The target is a DUF6795 domain-containing protein from Microbulifer's genus, Microbulbifer.

Target sequence: MQKKHKFKLFLISFLLIAISPGGTNAMASFNPFKACTFSEMKIKLTLNGEPVSGAKITRSIQWQKEWIDTFTSDEDGIAVLPAKFSNSLTQVLPVEFVVSQAIDVSYENKNYEVWVYAKRSPGENSEMGKPLNLTCELTDETRLEEIFDSALLTSCQFN

Starting nanobody, numbered sequentially along its chain: QVQLQESGGGLVQPGGSLRLSCAASGFTFSDYAMYWVRQAPGEGREWVSVIRIDGDKEYYADSVKGRFTIARDNVKNTLYLLMDSLKSDDTAVYYCAASPERYLFREEGIHWGQGTQVTVSS

Co-folded model of the target and the binder:
Amino acid sequence: MQKKHKFKLFLISFLLIAISPGGTNAMASFNPFKACTFSEMKIKLTLNGEPVSGAKITRSIQWQKEWIDTFTSDEDGIAVLPAKFSNSLTQVLPVEFVVSQAIDVSYENKNYEVWVYAKRSPGENSEMGKPLNLTCELTDETRLEEIFDSALLTSCQFN
Amino acid sequence: QVQLQESGGGLVQPGGSLRLSCAASGFTFSDYAMYWVRQAPGEGREWVSVIRIDGDKEYYADSVKGRFTIARDNVKNTLYLLMDSLKSDDTAVYYCAASPERYLFREEGIHWGQGTQVTVSS
Repeated sequence: MQKKHKFKLFLISFLLIAISPGGTNAMASFNPFKACTFSEMKIKLTLNGEPVSGAKITRSIQWQKEWIDTFTSDEDGIAVLPAKFSNSLTQVLPVEFVVSQAIDVSYENKNYEVWVYAKRSPGENSEMGKPLNLTCELTDETRLEEIFDSALLTSCQFN
Repeated sequence: QVQLQESGGGLVQPGGSLRLSCAASGFTFSDYAMYWVRQAPGEGREWVSVIRIDGDKEYYADSVKGRFTIARDNVKNTLYLLMDSLKSDDTAVYYCAASPERYLFREEGIHWGQGTQVTVSS
């Protein structure tokens, strides 16, 4: 657990307001704030327009260290990747919040890199400013887009 | 210390071609993702192209796709941008940039060159 905290443990029990841009009055007992490292994502996979069932979806999240989890698309080609938060064990925050995000899909011995992004804000849905609802046609080429102040590599379309 | 030096910029007519080069030193070139980024006068920076350490992962902004080609020579530690069918909208300072793969698109991990001017004008 614990390195010497900077100013979170006991003293922060009074005010977490400086962390909320909206000027909070919440006097939560202790530091309840969590940073969202990957917002919830609903992904639908298609191959030549048909749903892709049983594909393995590998999500990589890297702030300091890499965190990896996996999901499987259902009969409609859909998977819901739950939001991921930095737990209280990240009591020493880096100077800047920047999280590397990646989604890879494995299907029939092929791998598809469908999402590569650097999340620059700890807020939920800050990646695109809206809920992440994607359709990824596996025959589509990956493209480079500029979203806000960050680059996105994706083959997916937003719904 | 990481060093990136661009060359090959200049004045060219619309429809013309240029080849930009970026000589790299001070790091293991083959372990780095390489970028071209441009900035037109009075505008923000625009990502033009990225080439990953895997030689089959090259990406382009829509504005240049089909006209520009990014390439790397890991023996000569040199990055290239081949620009064809140039338009006046391509006028900008072009920067070479590099980062380790774990810092892909994370500006705090990117090393920048000095830039080379490309001007497309009749």

All structures and outcomes here come from computational predictions, not from measurements.

## Variant 1: position 106

What happens when the binder's CDR3 loop takes the mutation Arg106 to Asn?

Prediction: Binding is greatly improved, and this variant becomes the incumbent. Like arginine, asparagine rests against target Val98 and hydrogen-bonds to that residue's backbone and to target Ser100. The gains are nearby: binder Leu104 meets target Val116, while binder Glu107 touches Val98 and forms a salt bridge with target Arg120. A salt bridge from binder Lys65 to target Glu141 is lost. A short, neutral side chain may let the loop settle closer to the positive Arg120.

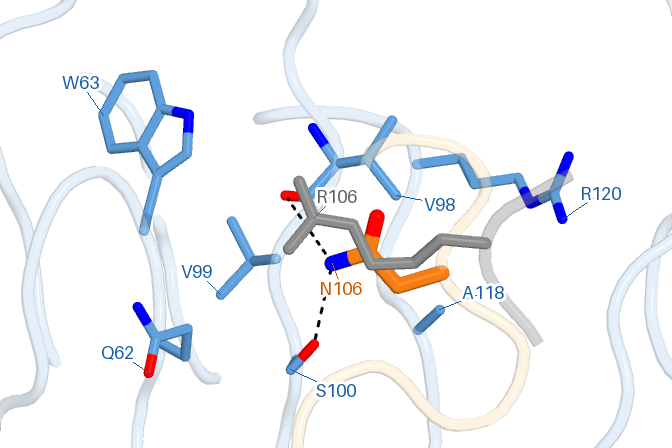
Arg106 to Asn, with the old side chain gray, the new one orange, and target residues including Val98, Ser100 and Arg120 blue. Only one of the repeated predictions is pictured each time, with dashes for its possible hydrogen bonds; the text follows the consensus of the predictions, so the two can differ.

## Variant 2: positions 52 and 104

How does the binder fare with Arg52 to His in CDR2 and Leu104 to Thr in CDR3?

Prediction: Binding is sharply reduced, and the binder cannot be placed reliably. In the incumbent, Arg52 forms a salt bridge with target Glu113, and Leu104 lies against target Val116. Histidine is shorter and mostly uncharged, and threonine offers less nonpolar surface, so either mutation could be responsible.

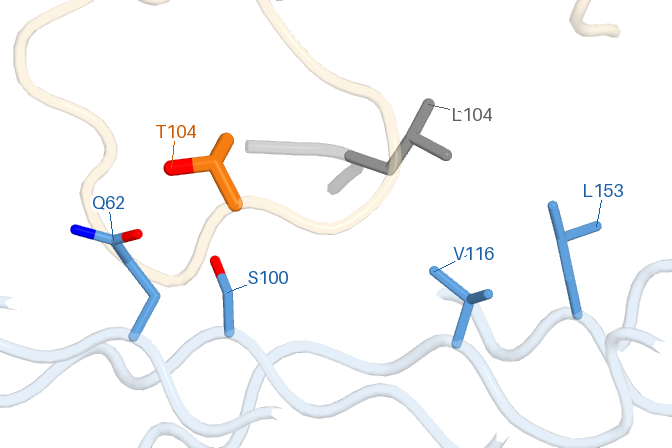
Leu104 to Thr, overlaid on the incumbent's pose, near target Gln62, Ser100, Val116 and Leu153.

## Variant 3: position 59

What does Tyr59 to Gln do in the binder's CDR2?

Prediction: Binding is reduced. Glutamine keeps tyrosine's contacts with target Thr142 and Leu153 and adds a hydrogen bond to Thr142. That bond apparently does not make up for losing the broad, rigid face of the ring.

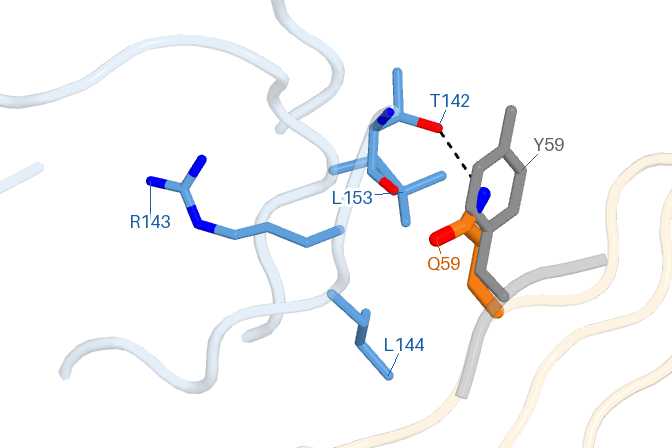
Tyr59 to Gln beside target Thr142, Arg143, Leu144 and Leu153.

## Variant 4: positions 59 and 105

What if the binder combines Tyr59 to Val with Phe105 to Ser?

Prediction: There is a large reduction in binding, with no dependable pose. The incumbent's Phe105, in CDR3, covers a hydrophobic patch of target Leu144, Ala151 and Leu153, and its Tyr59 also leans on Leu153. Removing both rings probably leaves this strand surface poorly covered, though their shares of the loss cannot be separated.

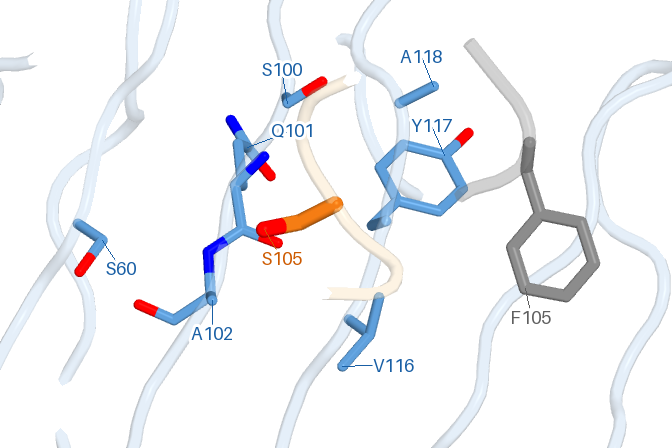
Phe105 to Ser, overlaid on the incumbent's pose, with target residues including Val116, Tyr117 and Ala118.

## Variant 5: positions 102 and 106

What follows from Arg102 to Gln together with Asn106 to Leu in CDR3?

Prediction: Binding is much reduced, and the arrangement of the complex becomes uncertain. In the incumbent, the backbone of Arg102 hydrogen-bonds to target Ser100, while Asn106 bonds to Ser100 and the backbone of target Val98. Leucine's side chain cannot form hydrogen bonds, and glutamine removes a charge. Either change may matter.

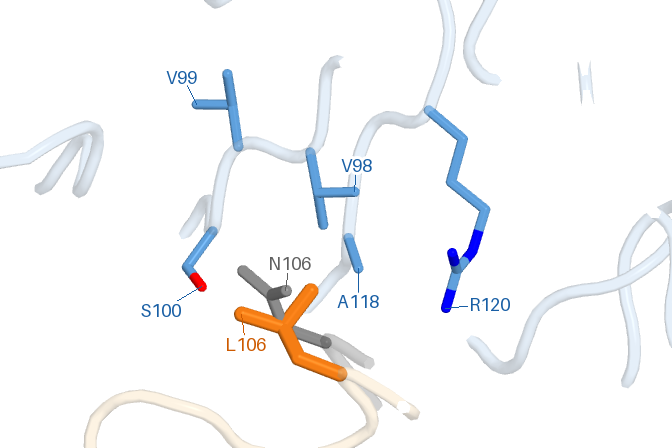
Asn106 to Leu near target Val98, Val99, Ser100, Ala118 and Arg120.

## Variant 6: position 103

How does Tyr103 to Phe, which removes a hydroxyl from CDR3, affect the design?

Prediction: Binding is greatly reduced. Either ring only grazes target Gln62 and Ser100, so direct contacts do not explain the result. Farther along the loop, however, binder Asn106 loses its bond to the backbone of target Val98, and binder Glu107 and Glu108 lose contact with that valine. The hydroxyl may help maintain the loop's shape.

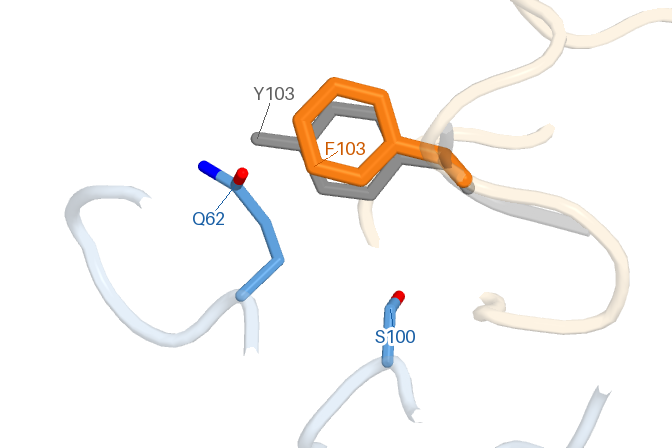
Tyr103 to Phe with target Gln62 and Ser100.

## Variant 7: positions 58 and 108

What comes of pairing Glu58 to Lys in CDR2 with Glu108 to Pro in CDR3?

Prediction: Binding is improved, and both mutations pass into the new incumbent. Binder residue 58 has no lasting target contact in either form. Pro108 keeps the contact with target Val98 and adds target Glu96, perhaps helping by stiffening the loop and removing a negative charge near that glutamate. Neither mutation is tested alone, so the credit stays open.

Elsewhere, binder Val50 reaches target Leu144, and binder Arg45 comes near the similarly charged target Arg120. Binder Phe105 loses its backbone bond to Arg120, and binder Glu107 leaves Val98.

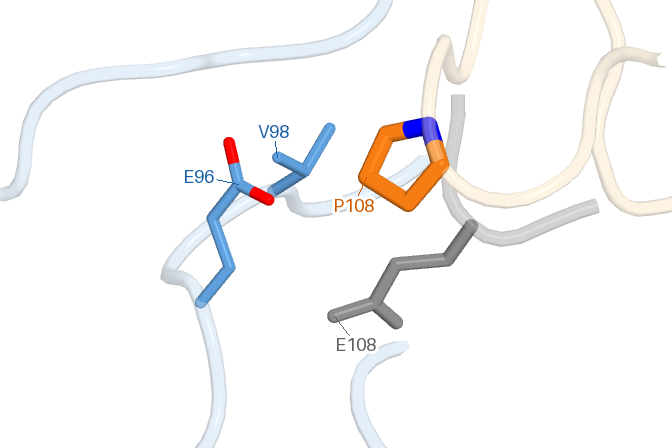
Glu108 to Pro beside target Glu96 and Val98.

## Variant 8: position 106

What is the effect of Asn106 to Met in the binder?

Prediction: The mutation reduces binding. Methionine touches target Val98 and Ser100 but makes none of asparagine's hydrogen bonds. Binder Arg102 also loses its backbone bond to Ser100, and binder Leu104 parts from target Val116. Nonpolar contact alone seems a poor substitute here.

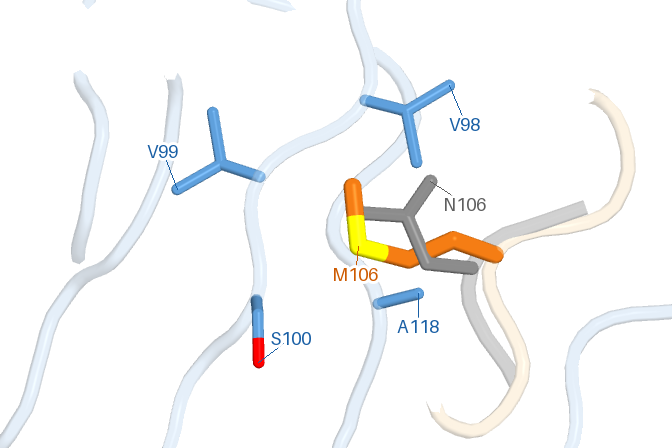
Asn106 to Met with target Val98, Val99, Ser100 and Ala118.

## Variant 9: position 106

How does Asn106 to Gln, which lengthens this binder side chain by one carbon, compare?

Prediction: Binding is strongly reduced. Glutamine still touches target Val98 and bonds to target Ser100, but the bond to Val98's backbone disappears, suggesting that the amide's reach matters. Binder Tyr59 gains a hydrogen bond to target Glu113. The contacts do not explain why the penalty exceeds methionine's.

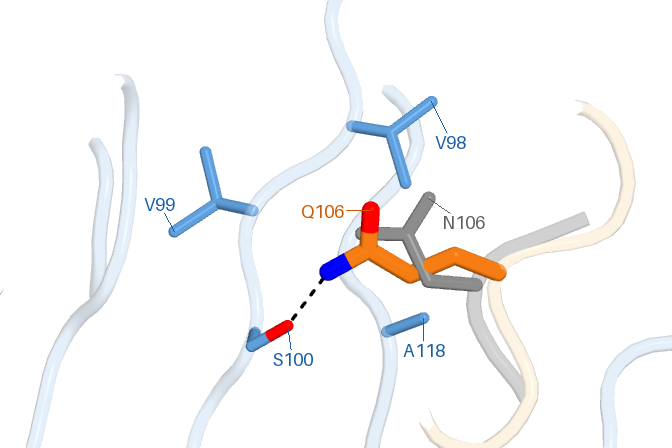
Asn106 to Gln near target Val98, Val99, Ser100 and Ala118.

## Variant 10: position 102

What happens with Arg102 to Leu in CDR3?

Prediction: Binding is heavily reduced, and no trustworthy pose emerges. Arginine's hydrogen bond to target Ser100 uses the binder's backbone, which leucine retains, so that contact alone cannot account for the loss. The side chain's charge or length may support the loop's conformation.

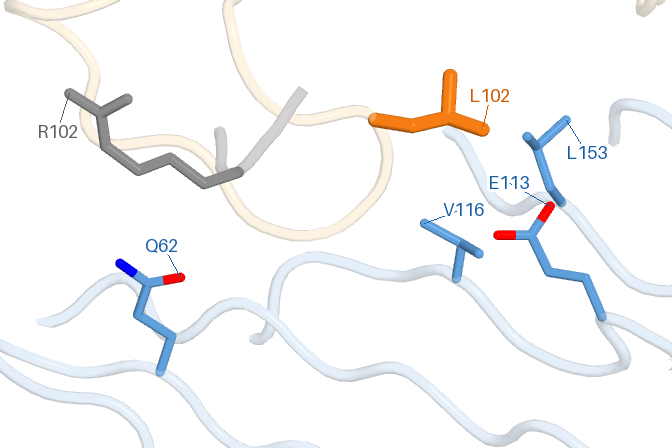
Arg102 to Leu, overlaid on the incumbent's pose, with target Gln62, Glu113, Val116 and Leu153.

## Variant 11: position 59

How does the binder respond to Tyr59 to Ile?

Prediction: Binding is greatly reduced, leaving the binder's placement unclear. Isoleucine is hydrophobic, but its branched shape may be unable to lie across target Thr142 and Leu153 as tyrosine does. Since polar glutamine carries a smaller penalty, shape and reach seem to matter more than hydrophobicity alone.

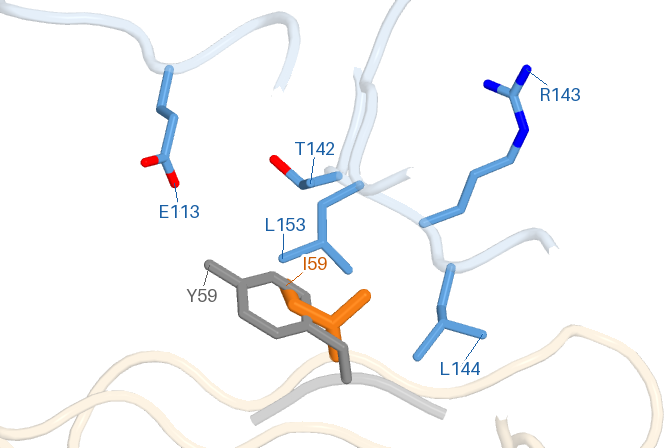
Tyr59 to Ile with target residues including Glu113, Thr142 and Leu153.

## Variant 12: position 102

What does Arg102 to Gly do to the binder?

Prediction: A large reduction in binding results, without a reliable pose. Glycine could in principle keep the backbone bond to target Ser100, but it may make CDR3 too flexible. Together with the leucine result, this suggests a role for arginine that bulk alone cannot fill.

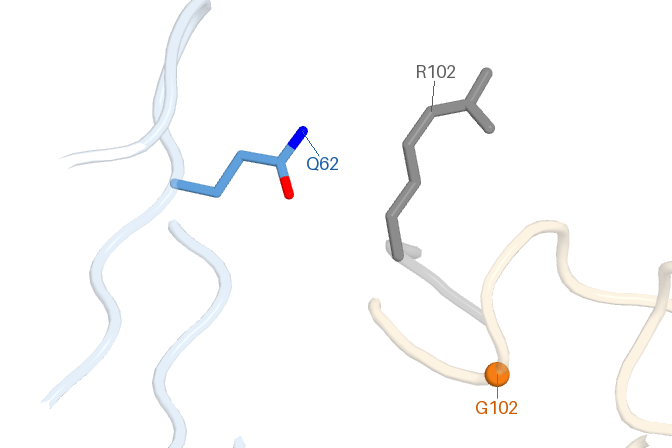
Arg102 to Gly, overlaid on the incumbent's pose, near target Gln62.

## Variant 13: position 109

What if CDR3 takes Gly109 to Tyr?

Prediction: Binding is improved, making this variant the incumbent. Neither residue touches the target consistently, but binder Tyr103 now settles against target Gln62. The benefit is probably indirect, as replacing glycine may restrict the loop or give it internal support.

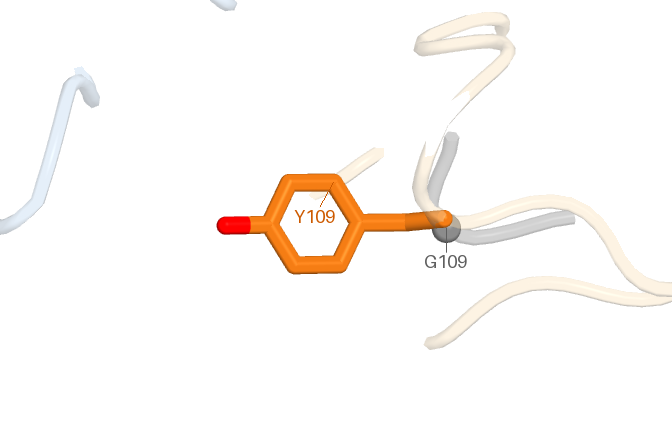
Gly109 to Tyr, with no target residue close enough to be drawn.

## Variant 14: position 106

How does Asn106 to Arg, restoring the binder's starting residue, fare in this setting?

Prediction: Binding is reduced. Arginine preserves the interactions with target Val98 and Ser100 and adds a hydrogen bond to the backbone of target Trp63. Binder Trp47 also gains bonds to target Glu146 and Asp149, but binder Tyr103 loses its packing against target Gln62. As in the first variant, compact asparagine appears to suit the loop better, despite the extra bonds formed here.

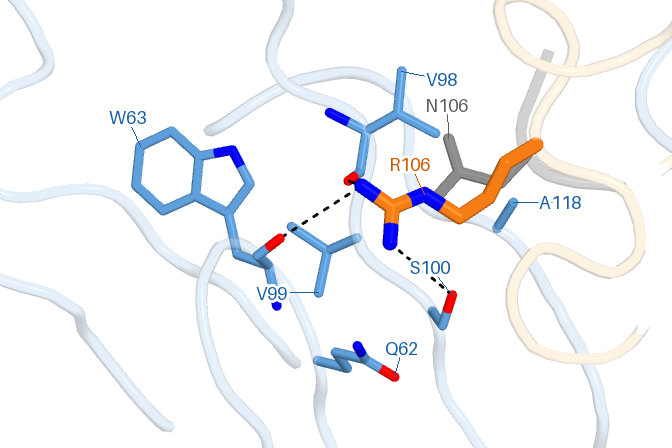
Asn106 to Arg with target residues including Gln62, Trp63, Val98 and Ser100.

## Variant 15: positions 106 and 108

What results from Asn106 to Leu plus Pro108 to Trp in CDR3?

Prediction: The pair sharply reduces binding. Leucine touches target Val98 and Ala118 but gives up asparagine's hydrogen bonds. Tryptophan merely brushes target Glu96, whereas proline sits against both Glu96 and Val98. Binder Tyr103 also slips from target Gln62, and new bonds from binder Trp47 and Tyr59 to target Glu146 and Glu113, respectively, do not compensate. Both mutations plausibly contribute.

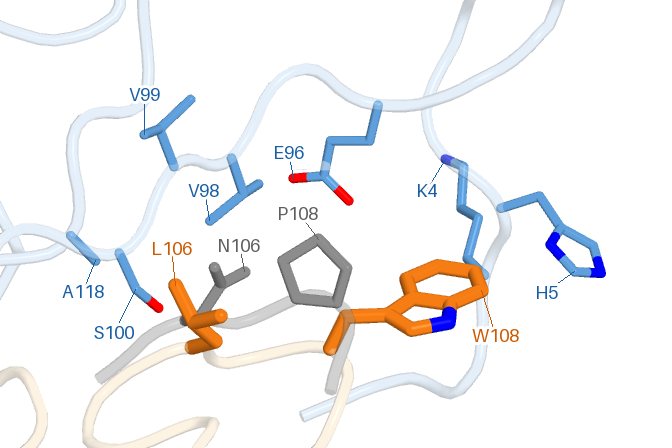
Asn106 to Leu and Pro108 to Trp with target residues including Glu96, Val98, Ser100 and Ala118.

## Variant 16: position 105

What is the outcome of Phe105 to Ile in the binder?

Prediction: Binding is much reduced. Isoleucine keeps target Ala151 and picks up target Val116 and Tyr117, but loses target Leu144 and Leu153. The backbone bond to target Arg120, present again in the incumbent, goes too, as does binder Asn106's bond to the backbone of target Val98. The ring's longer reach probably lets it span the patch while keeping the loop aligned.

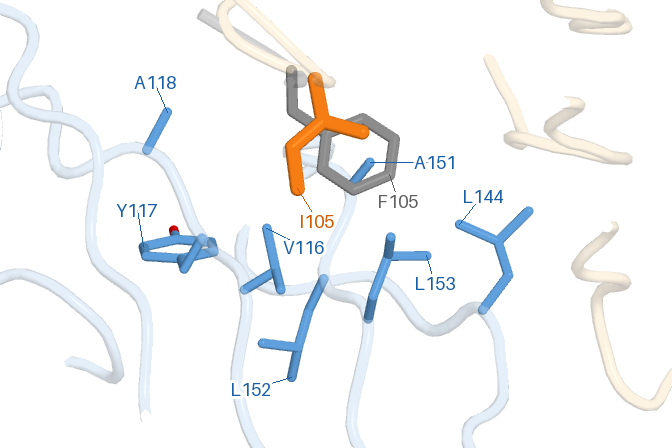
Phe105 to Ile among target residues including Val116, Tyr117, Leu144, Ala151 and Leu153.

## Variant 17: position 50

How does Val50 to Tyr in CDR2 turn out?

Prediction: Binding is greatly reduced. Valine rests against target Leu144, whereas tyrosine hardly touches it and the binder shifts, suggesting that the ring does not fit. Binder Trp47 trades target Ala151 for Leu144, binder Phe105 loses target Leu153, and binder Asn106 loses its bond to target Val98's backbone. Binder Glu101 also approaches the likewise negative target Glu113.

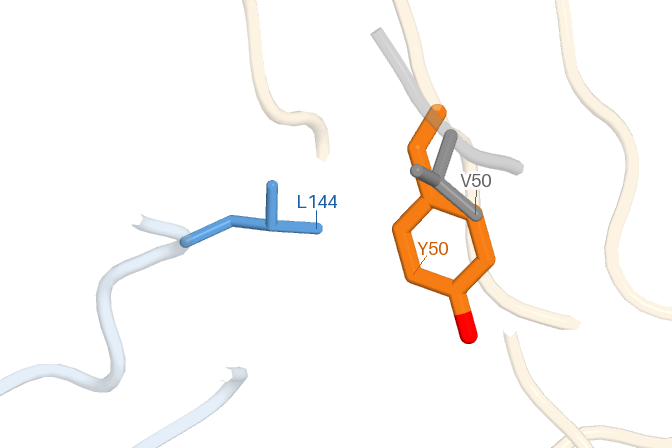
Val50 to Tyr beside target Leu144.

## The overall best design

Variant 13 ranks highest, carrying Glu58 to Lys, Arg106 to Asn, Glu108 to Pro and Gly109 to Tyr. Its predicted binding is greatly improved over the start, and its interface is modelled with confidence.

Final sequence: QVQLQESGGGLVQPGGSLRLSCAASGFTFSDYAMYWVRQAPGEGREWVSVIRIDGDKKYYADSVKGRFTIARDNVKNTLYLLMDSLKSDDTAVYYCAASPERYLFNEPYIHWGQGTQVTVSS

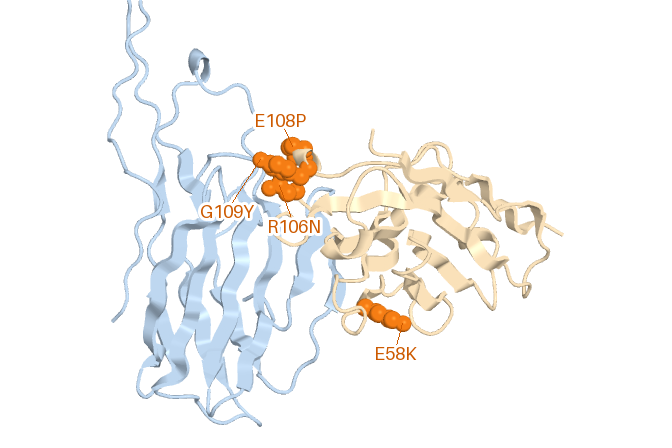
The final complex, with the target pale blue, the binder pale orange and side chains that differ from the start as orange spheres.

## What does this target want from a binder?

The predictions favor aromatic rings on the target's strand surface: binder Phe105 over target Leu144, Ala151 and Leu153, and binder Tyr59 against target Thr142 and Leu153. Beside them, the binder's small Val50 meets Leu144, and its framework Trp47 lies on target Glu146 and Ala151.

At target Val98 and Ser100, they favor the short amide of binder Asn106. The binder's Arg102, Tyr103 and Tyr109 are also preferred, possibly for shaping CDR3, while Pro108 is favored together with Lys58. Salt bridges from binder Arg52 to target Glu113 and binder Glu107 to target Arg120, plus binder Leu104 on target Val116, complete the modelled interface, though none is tested alone.

In the binder, the predictions argue against removing the rings at 59 and 105, placing a large ring at 50, using longer or nonpolar side chains at 106, and giving up Arg102 or the hydroxyl of Tyr103.